The binder, a 76-residue minibinder, lay with two helices across a mixed surface of a DUF3052 domain-containing protein from Chloroflexota. That surface combined a proline-rich loop, exposed hydrophobic side chains, polar loops and an acidic stretch of helix.

Target sequence: MGRHLISELITSFGFTVGDSILVIAPPFEYLKKLQLPEWNLHIFTNAHSNGLFDAVHIFALNQLDVMELAPAATAVLKKNGLLWFSFPNKTVNKTKATDLSHLNGWDTLTDSGWSINETNECLDGWSSIRFIECDF

Starting binder: LEEQIRKAEQYLRDYTQYHKENVAAYKKFIATTKDPKERAKAKRHLKDEKRGYKVRKRRAEKKIFNLRRQLRRARA

In silico complex, binder last:
Amino acid sequence: MGRHLISELITSFGFTVGDSILVIAPPFEYLKKLQLPEWNLHIFTNAHSNGLFDAVHIFALNQLDVMELAPAATAVLKKNGLLWFSFPNKTVNKTKATDLSHLNGWDTLTDSGWSINETNECLDGWSSIRFIECDF
Amino acid sequence: LEEQIRKAEQYLRDYTQYHKENVAAYKKFIATTKDPKERAKAKRHLKDEKRGYKVRKRRAEKKIFNLRRQLRRARA
């Protein structure tokens, strides 16, 4: 994939040069693309490192993954940070079962004060949803 | 109940296949990269992949075990 296409992918997730990003269970090729040098992203694959993240991006195969990972993800996200969940796109992976869709499977997040804000289909094989925290 | 077991078993197969694909990609990169810093980083990420899979696998297996126990009780 050319550098312009990789930069378009990174931009599509709303990441900014120098961001610290926690990525949980990512496909290897996505992780490799995030390491494009001109973006200077600081990529972590587990949360045991200190500090909060500018973005947290979780790859979830089903609702059980969301239920288990969402609390930890929100706990390490900076105020106004980017929270992305990606799940298998059924047009590409017919053999992978998922109970997640754009509309279903997100009660763990929506019951906890998060709402769906935007979607992103730019990552091959995945559908992605960004959540924002509702202020009360 | 039998449908829930089938779905849980399918999810476990899907977890395992996803993990295997990722591990294979990590290993190929580790074996072929000439940059020692990139190799060390990939090894660290692979360790995290294996840890995450272990947790997901155990959770899926526990769910299947509990569902099968419920089914036996419903048939007794």

All structures were models, and computation, not experiment, decided whether a mutation strengthened, weakened or maintained binding. Each round mutated the best binder so far, called the parent sequence, and was compared with it.

## Round 1: Asn22

Asn22 to Glu, in the binder's first helix, was predicted to destabilize the complex. Asn had hydrogen-bonded to the target backbone at Pro26 and Phe28. Glu rested against Pro27 and kept only the Phe28 bond, possibly because a carboxylate cannot donate hydrogen bonds as an amide does.

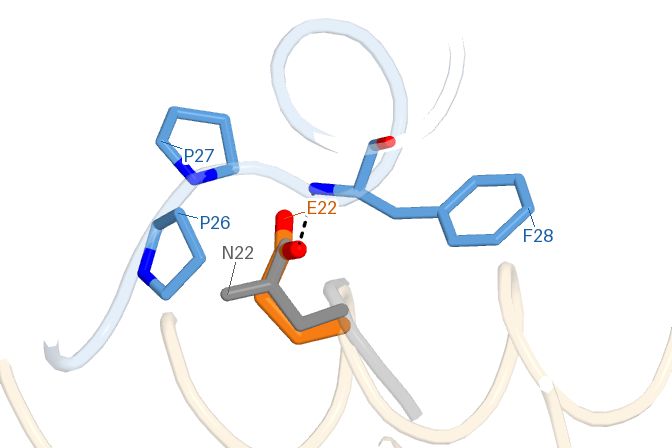
Asn22 to Glu near target Pro26, Pro27 and Phe28, with the old side chain gray, the new one orange and target residues blue. Each close-up shows one of several predicted models, with close polar atoms joined by dashes; the discussion ignores those that don't recur across predictions.

## Round 2: Lys41

Lys41 to Thr, in the second helix, outperformed the parent sequence in silico and was carried forward. Lys had hydrogen-bonded to target Gln35, which Thr only grazed, and binder Tyr11 also lost contacts. These losses did not explain the gain.

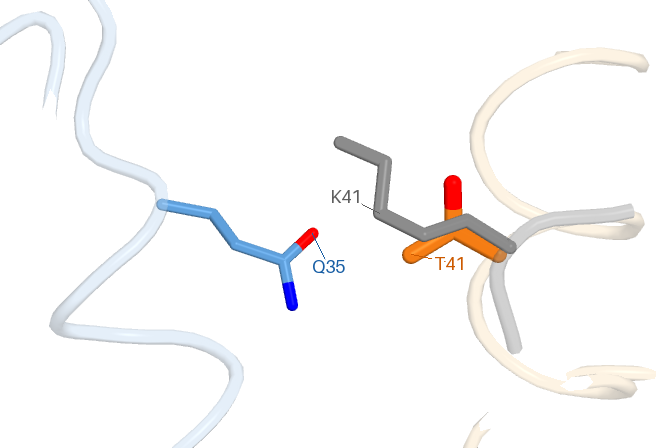
Lys41 to Thr beside target Gln35.

## Round 3: Glu38

Glu38 to Tyr underperformed in silico. The second-helix glutamate had formed a salt bridge with target Lys32, whereas the uncharged ring merely brushed target Gln35 and Pro37, apparently a poor exchange.

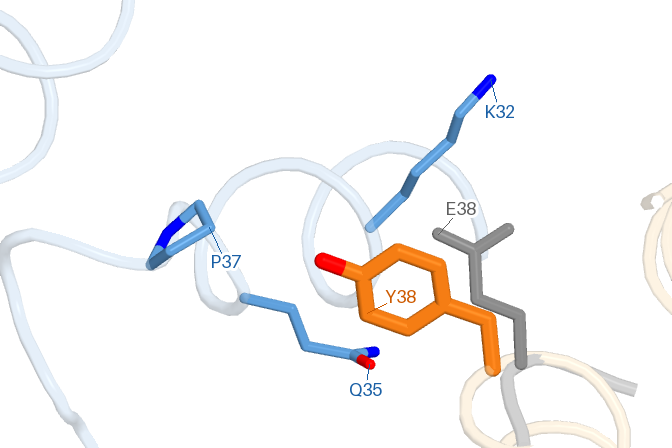
Glu38 to Tyr with target Lys32, Gln35 and Pro37.

## Round 4: Asp14 and Arg56

Together, Asp14 to Asn and Arg56 to Phe were predicted to destabilize the complex greatly. On the first helix, Asn14 gained a hydrogen bond to the backbone of target Ala97. On the second, Phe56 gave up arginine's salt bridge with target Asp65, and binder Asn22 also lost its Pro26 bond. The missing charge was a plausible cause, though neither mutation was tested alone.

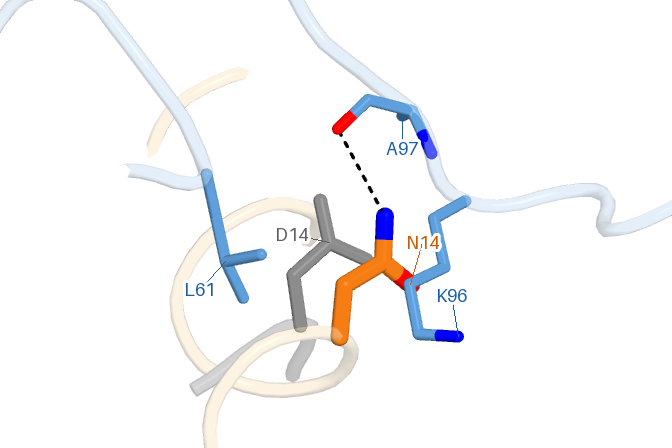
Asp14 to Asn near target Leu61, Lys96 and Ala97.

## Round 5: His45

With His45 to Tyr, the binder underperformed in silico. Both rings packed from the second helix against target Leu31 and Thr45, so the local contacts offered no explanation. Elsewhere, binder Glu38 lost its salt bridge with target Lys32.

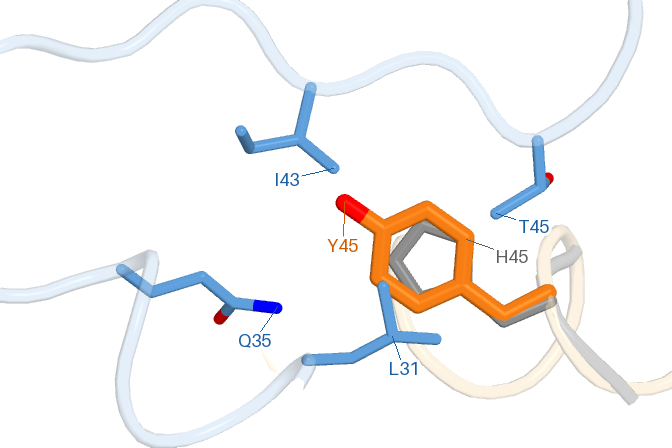
His45 to Tyr among target Leu31, Gln35, Ile43 and Thr45.

## Round 6: Thr41

Thr41 to His was predicted to destabilize the complex. Like Thr, the larger ring hardly reached target Gln35. Binder His45 gained a hydrogen bond to target Thr45, but the Glu38 salt bridge disappeared, perhaps because the added bulk disturbed its surroundings.

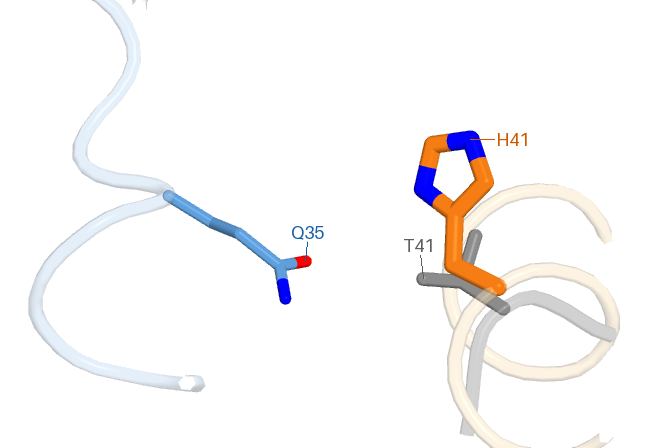
Thr41 to His beside target Gln35.

## Round 7: Arg56 and Arg59

The combination of Arg56 to Ala and Arg59 to Glu underperformed in silico. These second-helix arginines had paired with target Asp65 and Glu68, respectively. Ala56 made no lasting contact, and Glu59 put a negative charge next to Glu68. Either lost attraction or new repulsion could have contributed.

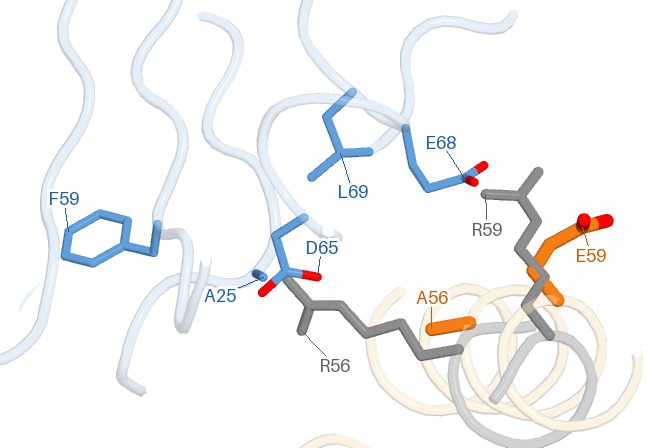
Arg56 to Ala and Arg59 to Glu, with target residues including Asp65 and Glu68.

## Round 8: Arg56

On its own, Arg56 to Tyr was predicted to destabilize the complex. A hydrogen bond to target Asp65 replaced the salt bridge, and binder Asn22 lost its bond to target Pro26. A neutral hydroxyl seemed an inadequate substitute for positive charge on this acidic patch.

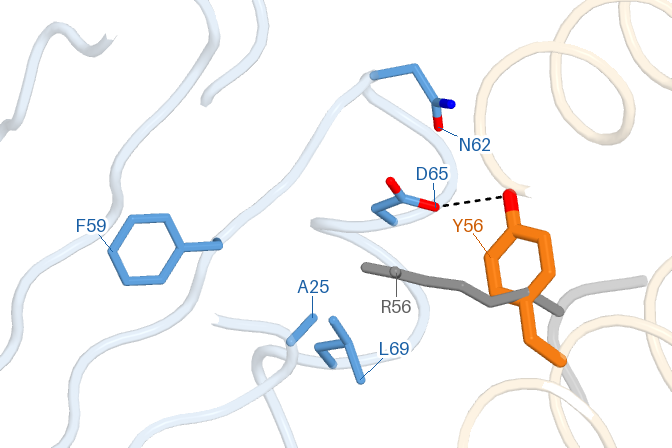
Arg56 to Tyr, with target residues including Phe59, Asn62 and Asp65.

## Round 9: Glu61 and Arg75

Glu61 to Lys together with Arg75 to Asn outperformed the parent sequence in silico, and both were kept. Neither second-helix position touched the target consistently, before or after. Binder Lys7 gained a salt bridge with target Asp99, suggesting an indirect effect that could not be assigned to either mutation.

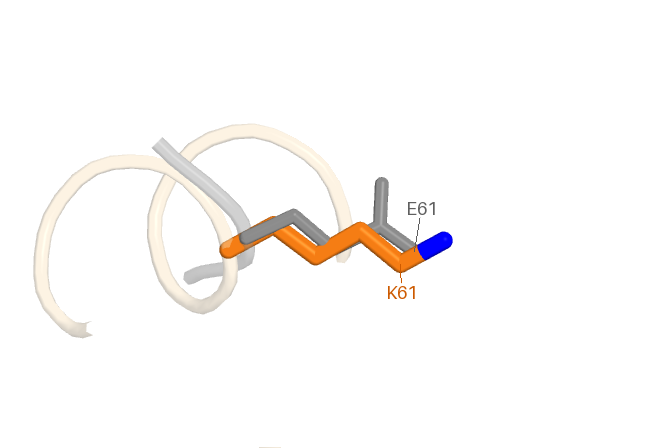
Glu61 to Lys, with no target residue near enough to draw.

## Round 10: Glu38

A large destabilization was predicted for Glu38 to Leu. The salt bridge with target Lys32 vanished, and Leu found no steady partner. The binder's Lys7 bridge and Tyr15 packing on target Asn62 went too. As with Tyr, removing the acid appeared costly.

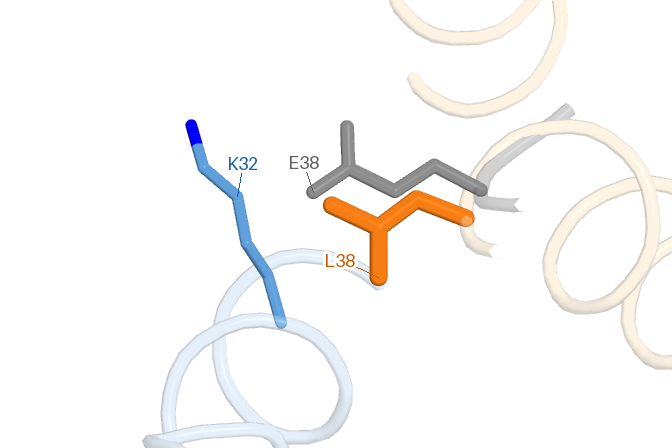
Glu38 to Leu near target Lys32.

## Round 11: Asp48

Asp48 to Leu underperformed by a wide margin in silico. From the second helix, Asp had packed against and hydrogen-bonded to target Thr45 and Asn46. Leu, which has no polar side-chain atoms, scarcely met them, and several first-helix contacts rearranged. This polar loop probably needed a hydrogen-bonding partner.

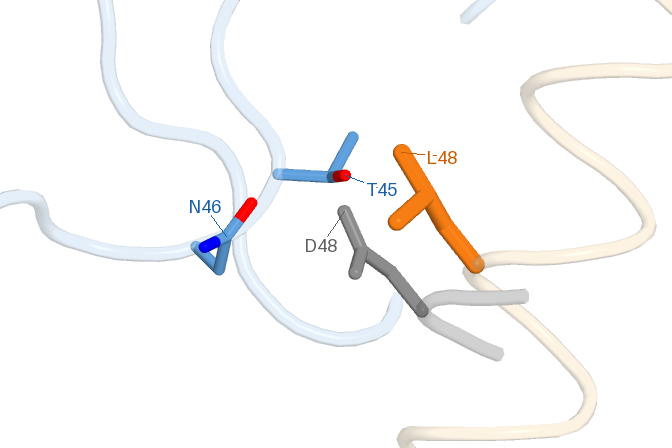
Asp48 to Leu facing target Thr45 and Asn46.

## Round 12: His45 and Arg56

Combining His45 to Ile with Arg56 to Leu was predicted to destabilize the complex severely. His had packed on target Leu31 and Thr45, while Arg had bonded to target Asp65 and the Phe59 backbone. The mutant could not be placed reliably on the target, leaving its contacts and each mutation's share unknown.

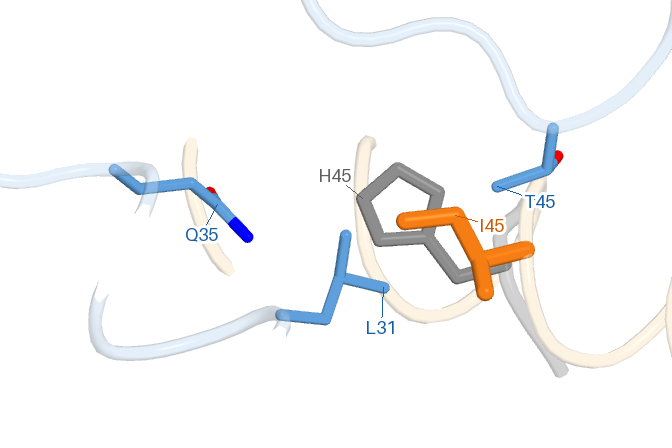
His45 to Ile near target Leu31, Gln35 and Thr45.

## Round 13: Glu49

Glu49 to Lys heavily underperformed in silico. This second-helix glutamate had only skimmed target Pro26, yet reversing its charge left no trustworthy binding arrangement. So faint a contact could not account for the loss.

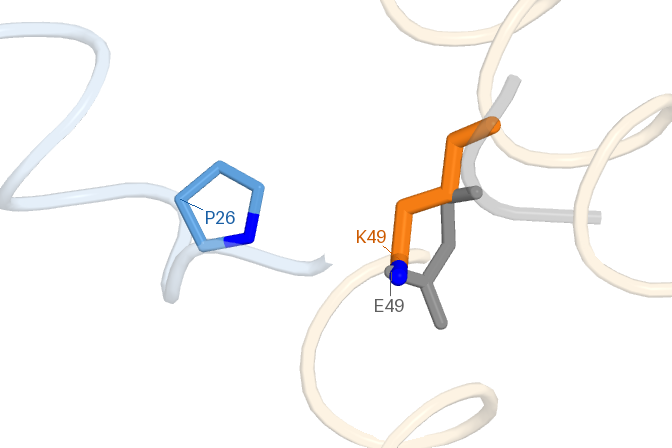
Glu49 to Lys near target Pro26.

## Round 14: Tyr11

Tyr11 to Ile was predicted to stabilize the complex and joined the parent sequence. Tyr had packed from the first helix on target Asn62 and Leu64 and hydrogen-bonded to Asp99; Ile kept only the Asn62 contact. However, binder Gln10 now packed on target Lys96, while binder Asp14 gained packing on Thr95 and a bond to the Lys96 backbone. The smaller side chain may have let the helix settle against this loop.

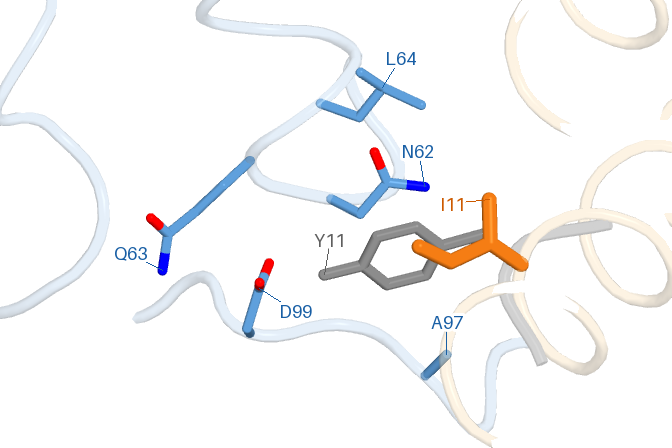
Tyr11 to Ile with target Asn62, Gln63, Leu64, Ala97 and Asp99.

## Round 15: His45

His45 to Tyr, retried in the updated parent sequence, performed about equally in silico and was not kept. The ring again packed on target Leu31 and Thr45, but this time the Glu38 salt bridge survived. The earlier penalty may have depended on the surrounding sequence.

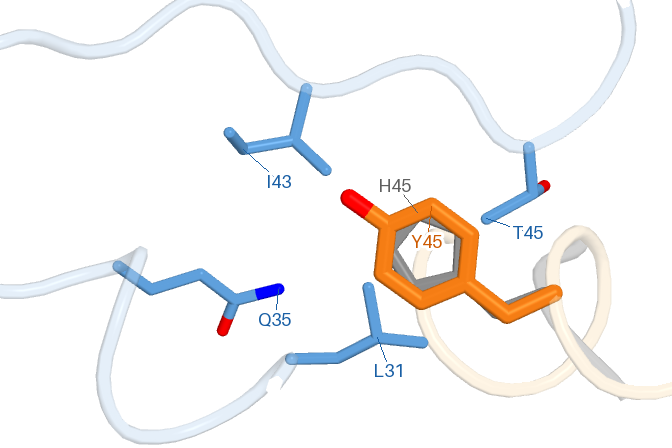
His45 to Tyr with target Leu31, Gln35, Ile43 and Thr45.

## Round 16: Thr41

Thr41 to Asn left predicted stability essentially unchanged, so Thr stayed. Asn turned a marginal contact with target Gln35 into a hydrogen bond, and binder Tyr26 gained packing on target Leu31. Losing the Glu38 salt bridge may have offset both.

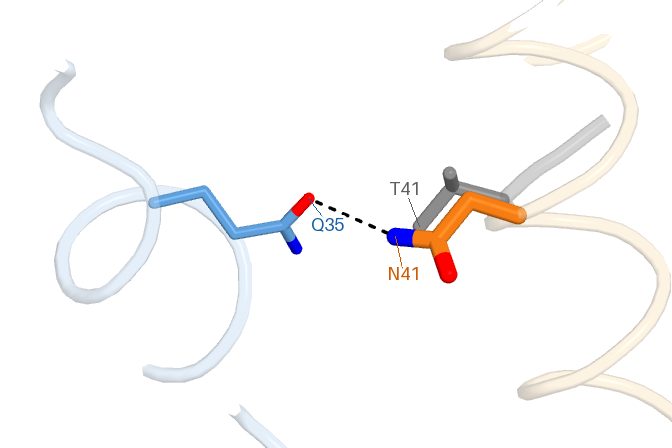
Thr41 to Asn beside target Gln35.

## Round 17: Asn22

Asn22 to Gln roughly matched the parent sequence in silico and was not adopted. Like Glu earlier, Gln packed on target Pro27 and kept the Phe28 backbone bond while losing the one to Pro26. This suggested that Glu's charge, more than the lost bond, had been the problem.

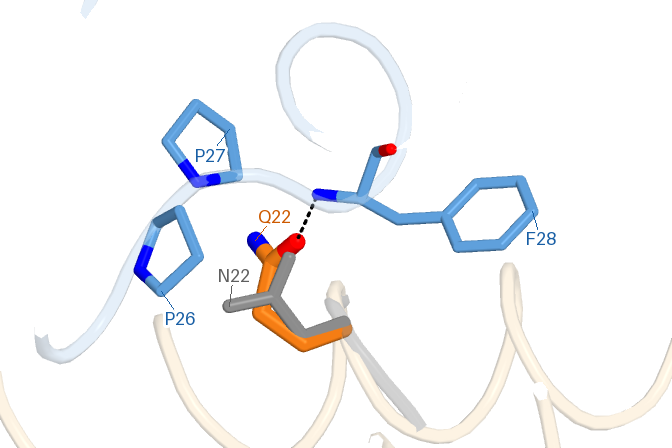
Asn22 to Gln along target Pro26, Pro27 and Phe28.

## Round 18: Tyr26

Tyr26 to Phe was predicted to preserve stability, and Tyr was retained. The first-helix ring still packed on target Phe28 and now also reached Leu31, so the hydroxyl seemed dispensable against this hydrophobic patch.

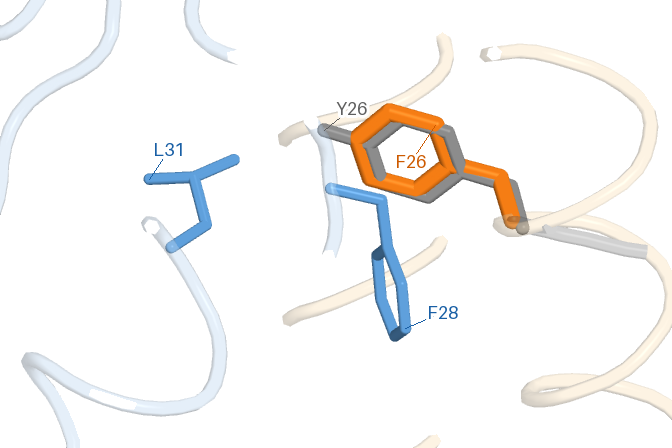
Tyr26 to Phe against target Phe28 and Leu31.

## The best design and its interface

The best design came from round 14 and carried Tyr11 to Ile, Lys41 to Thr, Glu61 to Lys and Arg75 to Asn. It far outperformed the starting binder in silico, with a confidently modelled interface.

Final binder: LEEQIRKAEQILRDYTQYHKENVAAYKKFIATTKDPKERATAKRHLKDEKRGYKVRKRRAKKKIFNLRRQLRRANA

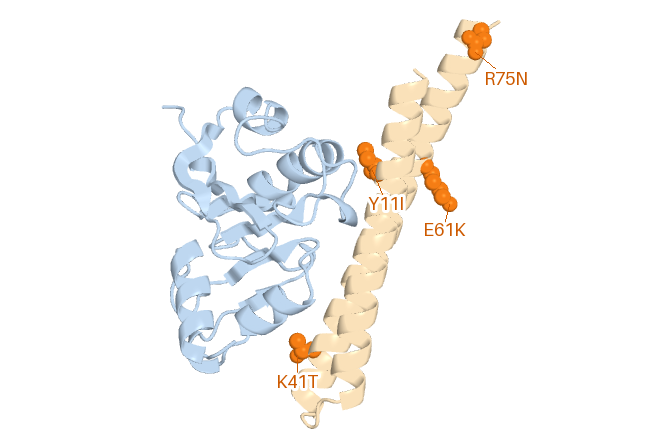
The final complex, with the target pale blue, the binder pale orange and side chains differing from the start as orange spheres.

On the binder's first helix, the predictions favored Ile over Tyr at 11, a neutral amide at 22 along the target's proline-rich loop, and an aromatic ring at 26 against target Phe28. Binder Tyr15 and Tyr18 packed on target Leu61 and made hydrogen bonds, while binder Ala25 and Phe29 helped cover Phe28, but these four were never varied.

On the second helix, they favored complementary polar groups: Glu38 for target Lys32, Asp48 for target Thr45 and Asn46, and Arg56 for target Asp65. Binder Arg59 paired with target Glu68, though it was never tested alone. Small, polar Thr or Asn suited position 41, and His was the safest choice at 45. The changes to avoid, by these predictions, were hydrophobic or aromatic replacements at 38, 48 and 56, Glu at 22, longer or bulkier residues at 41, and Lys at 49.